The target is a DUF3562 domain-containing protein from a Betaproteobacteria bacterium.

Target sequence: MQTPYENRDEEAFHQSVVNALAEEIRQPVENVRIVYESEFARLKSRAKVKNYLALLTSRRTREKLLGKPSE

Starting antibody Fv, with VH and VL each numbered sequentially: VH: EVQLVESGGGLVQPGGSLRLSCAASGFTISFYYMHWVRQAPGKGLEWVASIFALGGPTYYADSVKGRFTISADTSKNTAYLQMNSLRAEDTAVYYCAREEIEIGGREIIAMRYWGQGTLVTVSS VL: DIQMTQSPSSLSASVGDRVTITCRASQSIGNYLAWYQQKPGKAPKLLIYSASNLASGVPSRFSGSRSGTDFTLTISSLQPEDFATYYCQQTFSSSYTYTFGQGTKVEIK

Modelled complex:
């Protein structure tokens, strides 16, 4: 399975985010990673500000796994 | 409702240390950038540091790099600013702020919610 | 590093006046600019985000605009409660910084 990351530094950074997100939402890391990488690939083509990709991807991953949180 | 409450300010001697806290309620800090912004007496606003709490890239103004550390404890829904090697020019009211970001065709990046501030005085 | 040059540093105006404050970015930042109002002893309050969008709860007499790297905050009819200091802020986060202008103090005659 190919990852959506351009290089090892990007991969390491986002894997760190995936691990933290899995702990935060109490979901298996592998399930979180699968959804995260799918959402990251989808959002990457639209992002105008790259440093917000991890934040936006994390929110979408949580929504897909747990449903939309109340505001 | 979204609320941010800073604490930990006070009087400290040059070279000393302080840790500021920003307790958040009404939202989960895990999914936002959190910021510290300071204001010296009679002066303008100066951004200090930012953190994304999940896996946490951190960013610092040049004036505080190597001396200040921003961190977050998601289990306590609290952001922190550890300030070491304090100098007189660090004297300021320190605010924490949460930025607002919108997805889609409009990217809203602004500090919408602010705490009341906590005063740090660095003086001999 | 992106510098925000705000002008004027201060101004005095009468109730009902149209007030214009400008902010210039040292490089292109698109629409990534916010305006804040700060009253003495209080935290800043967001007025305008994305250069021209009015934040929730902000009176419609406030507006923002952009021309290239020049940004303008306008108060169409100054009210007594508008006595405050106003700050612009670049939010073009690809620089990984969030630079404020130096502020504009608006005094009511």
């Amino acid at each position: 399975m190919q990852t959506p990351y351009e290089n090892r530094d990007e991969e390491a950074f986002h894997q760190s985010v995936v691990n933290a997100l899995a702990e935060e939402i109490r979901q298996p890391v592998e399930n979180v990673r699968i959804v995260y990488e799918s959402e990251f690939a989808r959002l990457k083509s639209r992002a105008k500000v790259k440093n917000y990709l991890a934040l936006l991807t994390s929110r979408r991953t949580r929504e897909k796994l747990l449903g939309k949180p109340s505001e | 409702e979204v609320q941010l409450v800073e604490s930990g300010g006070g009087l400290v001697q040059p070279g000393g240390s302080l840790r500021l806290s920003c307790a958040a309620s009404g939202f989960t800090i895990s999914f936002y950038y959190m910021h510290w912004v300071r204001q010296a007496p009679g002066k303008g606003l100066e951004w200090v540091a930012s953190i994304f709490a999940l896996g946490g890239p951190t960013y610092y103004a040049d004036s505080v790099k190597g001396r200040f550390t921003i961190s977050a404890d998601t289990s306590k829904n609290t952001a922190y600013l550890q300030m070491n090697s304090l100098r007189a020019e660090d004297t300021a009211v320190y605010y924490c702020a949460r930025e607002e970001i919108e997805i889609g065709g409009r990217e809203i990046i602004a500090m919408r919610y602010w705490g009341q501030g906590t005063l740090v005085t660095v003086s001999s | 590093d992106i510098q925000m040059t705000q002008s004027p540093s201060s101004l005095s105006a009468s109730v009902g006046d149209r007030v214009t404050i400008t902010c210039r970015a040292s490089q292109s930042i698109g629409n990534y600019l916010a305006w804040y109002q700060q009253k003495p002893g209080k935290a800043p309050k967001l007025l305008i985000y994305s250069a021209s969008n009015l934040a929730s709860g902000v009176p419609s007499r406030f507006s923002g605009s952009r021309s290239g790297t020049d940004f303008t905050l306008t108060i169409s009819s100054l009210q007594p409660e508008d006595f405050a200091t106003y700050y612009c802020q670049q939010t073009f986060s690809s620089s990984y910084t969030y630079t404020f202008g130096q502020g504009t103090k608006v005094e009511i005659k």

Every structure and binding outcome here is computed, and none comes from experiment.

## Step 1: VH 112, VL 96

What happens when VH p.Arg112Glu / VL p.Tyr96Gly is applied to the starting design, our first parent sequence? The pair is predicted to bind far worse and is dropped.

VH Arg112, in CDR-H3, has no lasting target contact, while VL Tyr96, in CDR-L3, rests against target Asn51. The variant cannot be placed reliably on the target. Either reversing the charge or removing the ring could be responsible.

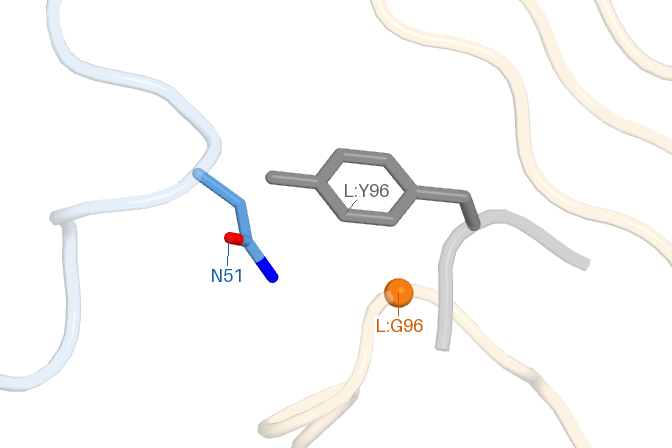
VL p.Tyr96Gly beside target Asn51, with the old side chain in gray, the new in orange and target residues in blue. In every panel, a dashed line is a polar contact in that particular model; the description keeps to bonds found in a majority of the models.

## Step 2: VH 32 and 33, VL 93

How does VH p.Tyr32Glu / VH p.Tyr33Leu / VL p.Ser93Tyr fare? It underperforms in silico, so the parent sequence stays.

In CDR-H1, VH Glu32 forms a salt bridge with target Arg59, where tyrosine only packed. However, VH Leu33 keeps just the contact with target Tyr52, losing Leu55 and a hydrogen bond to the Asn51 backbone. VL Tyr93 merely grazes target Asn51, to which serine was hydrogen bonded. These losses may outweigh the new charge pair.

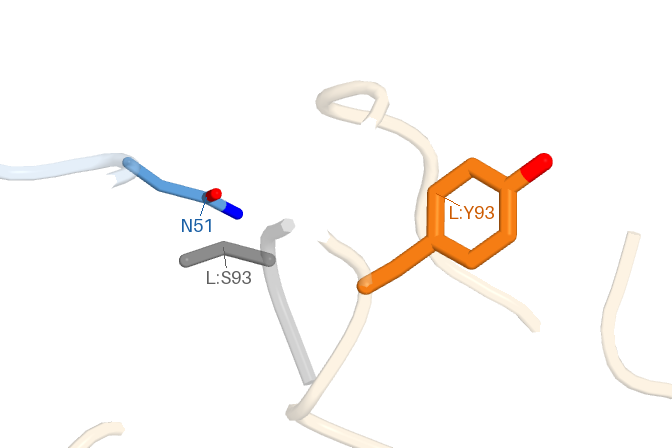
VL p.Ser93Tyr near target Asn51, with the old binder superimposed on the new pose.

## Step 3: VH 103

What does VH p.Ile103Phe do in CDR-H3? It is expected to reduce affinity and is not kept.

Isoleucine lies against Leu56 on a target helix, whereas phenylalanine yields no trustworthy pose. Both are hydrophobic, so the broad, rigid ring may simply be the wrong shape here.

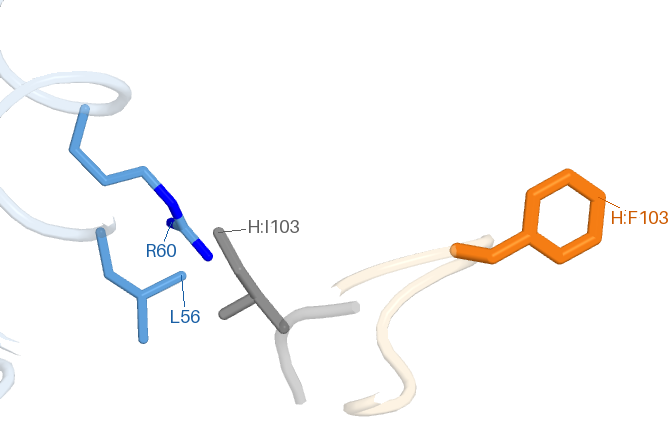
VH p.Ile103Phe near target Leu56 and Arg60, with the variant overlaid on the earlier pose.

## Step 4: VH 52

How much does the added hydroxyl of VH p.Phe52Tyr matter? It is predicted to destabilize the complex severely, and phenylalanine stays.

This CDR-H2 ring sits on target Ala54 and Leu55, and with tyrosine the binding pose becomes uncertain. A plausible reason is that a hydroxyl pressed onto a nonpolar patch gives up water without finding a hydrogen-bonding partner.

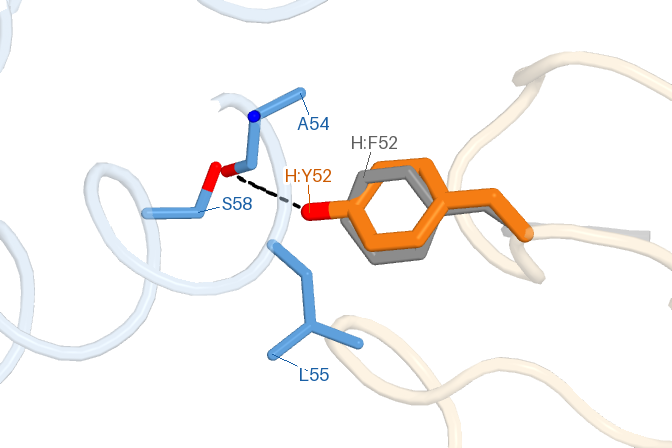
VH p.Phe52Tyr with target Ala54, Leu55 and Ser58.

## Step 5: VL 96

And what about removing a hydroxyl, with VL p.Tyr96Phe? The variant performs about the same in silico and is not adopted.

Phenylalanine preserves the packing on target Asn51 and also reaches Tyr52. The hydroxyl therefore seems dispensable beside this target loop.

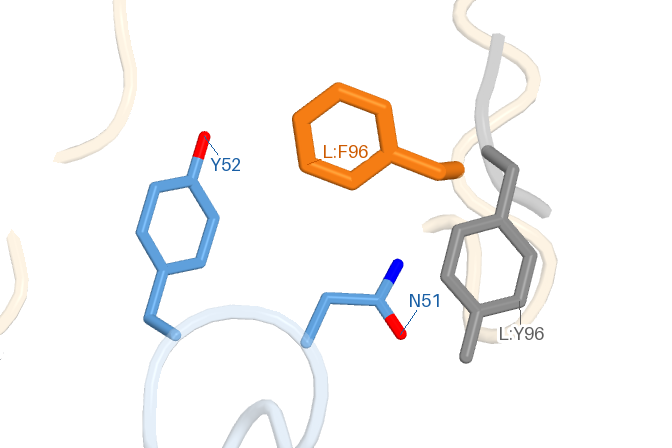
VL p.Tyr96Phe with target Asn51 and Tyr52.

## Step 6: VH 31, 33 and 54

Where does VH p.Phe31Leu/p.Tyr33Leu/p.Leu54Ile leave the design? It is inferior by the score and is set aside.

VH Phe31, in CDR-H1, spans target Leu21, Glu24, Ser58, Arg59 and Arg62. Leucine packs only on Arg62, though its backbone still bonds to Arg59. VH Leu33 again loses target Asn51 and Leu55, and VH Ile54 holds target Ala20 and Leu21 but not Glu24. Thinner packing probably costs more than VL Tyr96 recovers through a new hydrogen bond to the target Asn51 backbone, but no single change can be blamed.

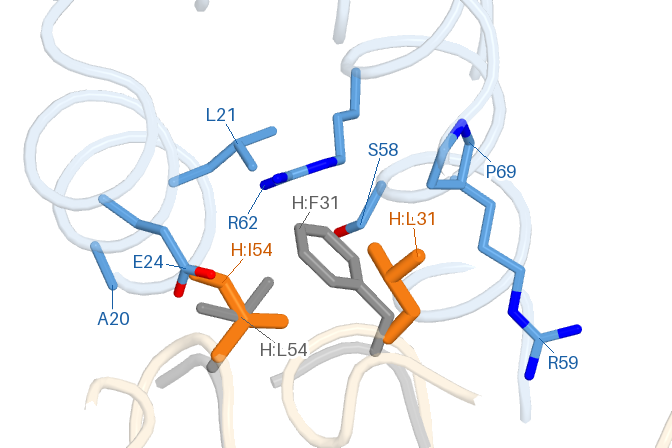
VH p.Phe31Leu/p.Leu54Ile with target Ala20, Leu21, Glu24, Ser58, Arg59, Arg62 and Pro69.

## Step 7: VH 54

What follows from the positive charge of VH p.Leu54Lys? A steep drop in affinity is expected, so leucine remains.

From CDR-H2, leucine covers target Ala20, Leu21 and Glu24. Lysine could in principle pair with that glutamate, yet no dependable pose emerges. The site appears to value nonpolar cover of the helix over a charge partner.

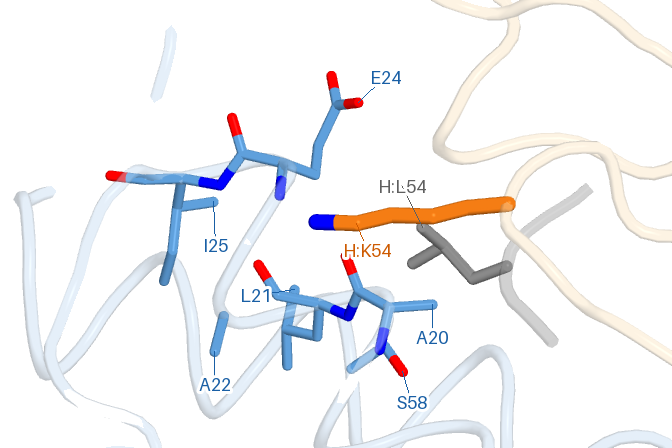
VH p.Leu54Lys, overlaid on the earlier pose, near target Ala20, Leu21, Glu24 and Ile25.

## Step 8: VH 103 and 104

How does the target respond to VH p.Ile103Asp/p.Gly104Glu? The pair is expected to enhance affinity, and this variant becomes the parent sequence.

VH Asp103 trades packing on target Leu56 for a salt bridge with Arg59. VH Glu104 pairs with target Arg42, where glycine had no steady contact. Further along CDR-H3, VH Gly105 gains a backbone hydrogen bond with target Lys48, and VH Ile108 replaces Ile109 against target Tyr52. Acids seem to suit this arginine-rich surface, although neither is tested alone.

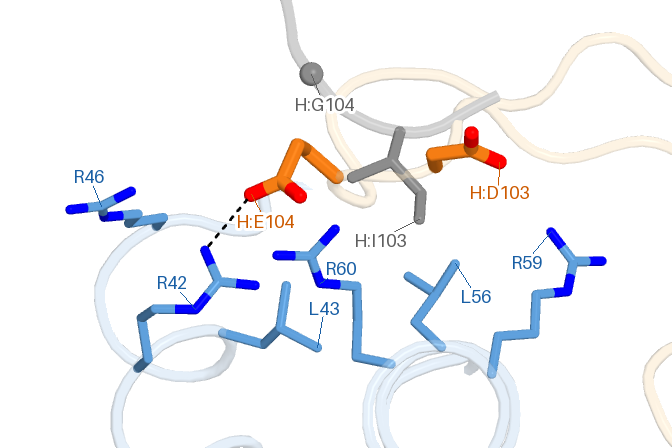
VH p.Ile103Asp/p.Gly104Glu with target Arg42, Leu43, Arg46, Leu56, Arg59 and Arg60.

## Step 9: VH 52 and 105, VL 93

What comes of VH p.Phe52Asp / VH p.Gly105Leu / VL p.Ser93Glu? The combination underperforms badly in silico and is discarded.

No reliable pose is found, and each change offers a possible cause. Aspartate puts a charge where a ring covered target Ala54 and Leu55. Leucine may disturb the backbone pairing of VH Gly105 with target Lys48 and Val49. Glutamate may crowd target Asn51, which bonded to the backbone of VL Ser93.

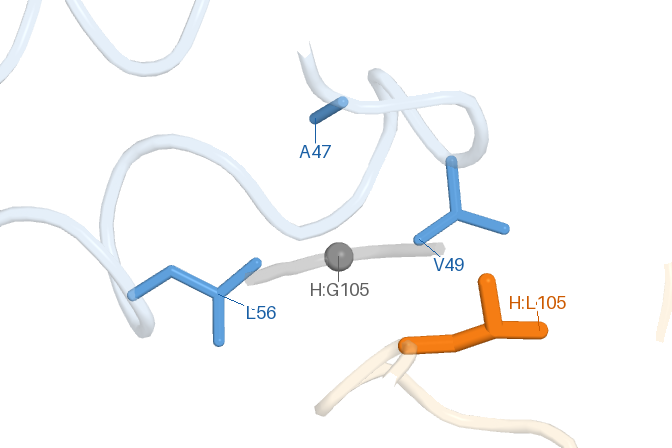
VH p.Gly105Leu near target Ala47, Val49 and Leu56, with the variant overlaid on the earlier pose.

## Step 10: VH 30 and 104

What is the effect of VH p.Ser30Lys/p.Glu104Trp? It is predicted to bind much worse, and neither change is retained.

VH Ser30, in CDR-H1, hydrogen bonds to target Glu24, and VH Glu104 pairs with target Arg42. The variant's placement is uncertain. Tryptophan cannot form a salt bridge, and lysine may be too long for serine's spot, but the two effects cannot be separated.

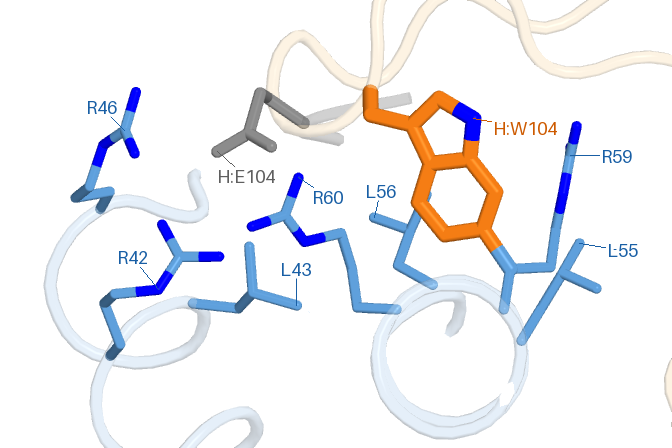
VH p.Glu104Trp amid target residues including Arg42, Arg46, Leu56 and Arg59.

## Step 11: VH 99

Does VH p.Glu99Asn make a difference? It is far inferior by the score, and glutamate stays.

This CDR-H3 glutamate both hydrogen bonds to target Tyr52 and packs against it. Asparagine keeps the bond but loses the packing. A shorter, neutral side chain may hold the tyrosine less firmly, though the contacts alone hardly explain so large a drop.

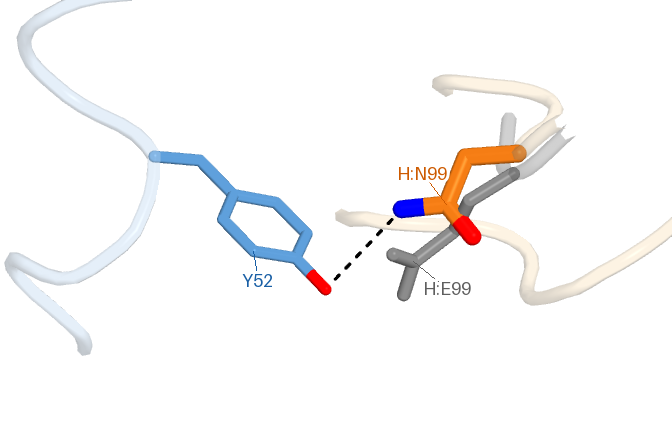
VH p.Glu99Asn with target Tyr52.

## Step 12: VH 52

How does the larger ring of VH p.Phe52Trp do? It is predicted to stabilize the complex and joins the parent sequence.

Tryptophan keeps target Ala54 and Leu55 and extends to Val17, while framework residue VH Thr74 loses its hydrogen bond to target Glu24. Wider hydrophobic cover likely explains the gain. It also suggests that tyrosine's trouble in step 4 lies in its hydroxyl rather than in bulk alone.

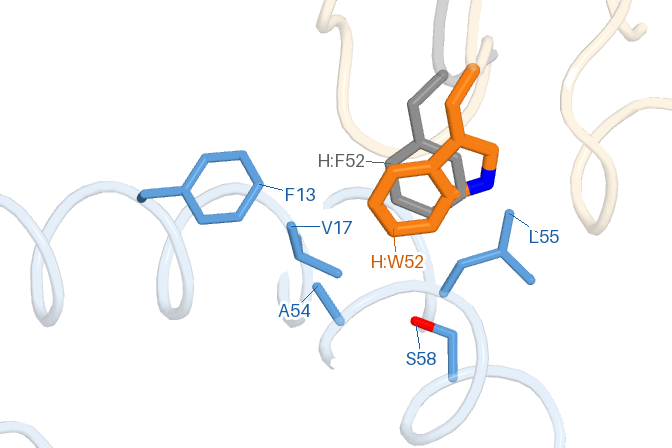
VH p.Phe52Trp with target Phe13, Val17, Ala54, Leu55 and Ser58.

## Step 13: VH 28

What about VH p.Thr28Ser in CDR-H1? Predicted affinity is essentially unchanged, so threonine stays.

Either residue only brushes target Glu24. At the rim of the interface, a methyl group apparently counts for little.

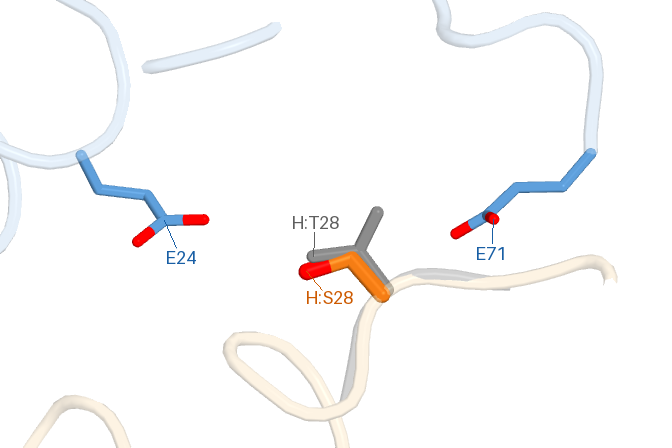
VH p.Thr28Ser with target Glu24 and Glu71.

## Step 14: VH 27, 32 and 52

What does the aromatic reshuffle VH p.Phe27Tyr/p.Tyr32Phe/p.Trp52Phe bring? It is expected to reduce affinity sharply and is not carried forward.

VH 27 makes no steady target contact in either form. VH Phe32 only skims target Arg59, on which tyrosine packed, and VH Ile101 loses target Leu56. Yet VH Phe52 still reaches target Val17, Ala54 and Leu55, adding Ser58, and new hydrogen bonds appear elsewhere. Giving up tryptophan probably contributes, but the contacts do not account for the size of the loss.

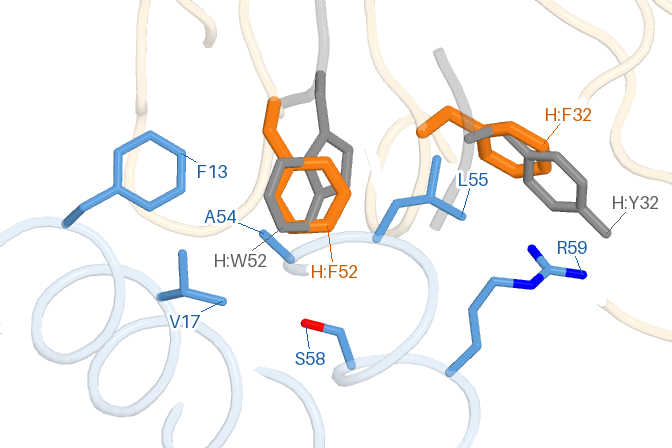
VH p.Tyr32Phe/p.Trp52Phe with target Phe13, Val17, Ala54, Leu55, Ser58 and Arg59.

## Step 15: VL 93 and 94

How does VL p.Ser93Thr/p.Ser94Thr compare? It is about level by the score, and the serines remain.

VL Thr93 keeps serine's backbone bond to target Asn51 and its packing on Tyr52, and adds further bonding and packing with Asn51. VL 94 stays marginal. Small polar residues seem interchangeable here, and extra contacts need not improve a prediction.

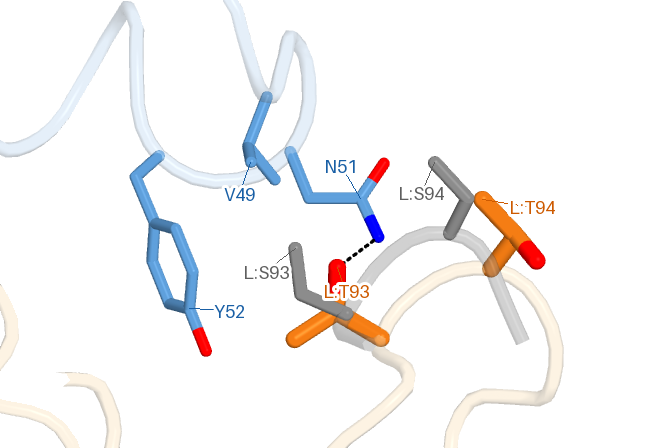
VL p.Ser93Thr/p.Ser94Thr with target Val49, Asn51 and Tyr52.

## Step 16: VH 26, 55 and 101

What results from VH p.Gly26Glu/p.Gly55Ala/p.Ile101Gln? The variant is predicted to bind worse, leaving the parent sequence in place.

VH 26 remains without steady contact, and VH 55 still only grazes target Phe13 and Val17. In CDR-H3, VH Gln101 keeps target Tyr52 and Leu55 but exchanges packing on Leu56 for a hydrogen bond to Arg59. A polar amide may suit these leucines poorly, though replacing the glycines could also strain the backbone.

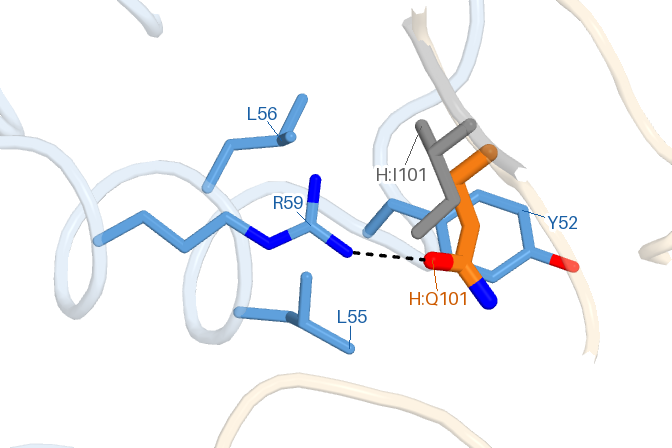
VH p.Ile101Gln with target Tyr52, Leu55, Leu56 and Arg59.

## Step 17: VH 33 and 57, VL 98

What does VH p.Tyr33Thr / VH p.Pro57Leu / VL p.Tyr98Phe deliver? It outperforms the parent sequence in silico, and all three changes are kept.

VH Thr33 hardly reaches target Tyr52 and Leu55, where tyrosine packed. VH Leu57, in CDR-H2, meets target Phe13 as proline did, and VL 98 stays at the fringe of target Tyr52. VH Leu54 also loses target Glu24, and VL Tyr96 loses target Asn51. Leucine may fit the Phe13 ring better, but the contacts do not explain the gain, and no change is isolated.

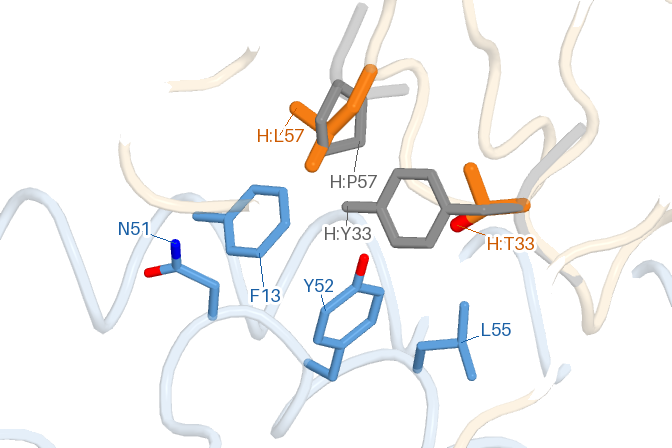
VH p.Tyr33Thr/p.Pro57Leu with target Phe13, Asn51, Tyr52 and Leu55.

## What the predictions favor

The step 17 design is the best overall, with a confidently modelled interface, and is predicted to bind far better than the start. It carries VH p.Tyr33Thr/p.Phe52Trp/p.Pro57Leu/p.Ile103Asp/p.Gly104Glu and VL p.Tyr98Phe.

Final sequence: VH: EVQLVESGGGLVQPGGSLRLSCAASGFTISFYTMHWVRQAPGKGLEWVASIWALGGLTYYADSVKGRFTISADTSKNTAYLQMNSLRAEDTAVYYCAREEIEDEGREIIAMRYWGQGTLVTVSS VL: DIQMTQSPSSLSASVGDRVTITCRASQSIGNYLAWYQQKPGKAPKLLIYSASNLASGVPSRFSGSRSGTDFTLTISSLQPEDFATYYCQQTFSSSYTFTFGQGTKVEIK

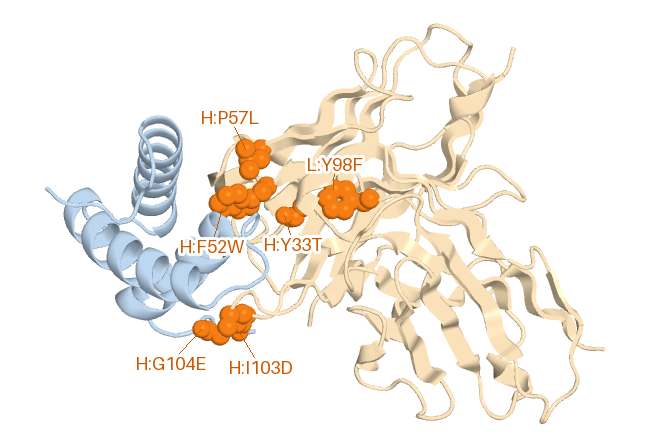
The final complex, with the target in pale blue, the binder in pale orange and side chains that differ from the start as orange spheres.

On the target's helices, the predictions favor hydrophobic cover. VH Trp52 lies over target Val17, Ala54 and Leu55, VH Leu54 over Ala20 and Leu21, and VH Leu57 against Phe13. VH Phe31 stretches from target Leu21 to Arg62, VH Tyr32 packs on Arg59, and the small VH Ser30 bonds to Glu24.

Around the target's loop, they favor VH Glu99 bonded to Tyr52, isoleucines at VH 101 and 108 packed against that ring, and a small residue at VL 93. VH Gly105 pairs backbone to backbone with target Lys48 and Val49. Acids at VH 103 and 104 are favored together, although only the salt bridge from VH Glu104 to target Arg42 persists in the final model.

The clearest things to avoid, each tested alone, are tyrosine at VH 52, lysine at VH 54, asparagine at VH 99 and phenylalanine at VH 103. Overall, the predictions favor nonpolar side chains on the target's nonpolar patches, with negative charge placed beside its arginines and Tyr52.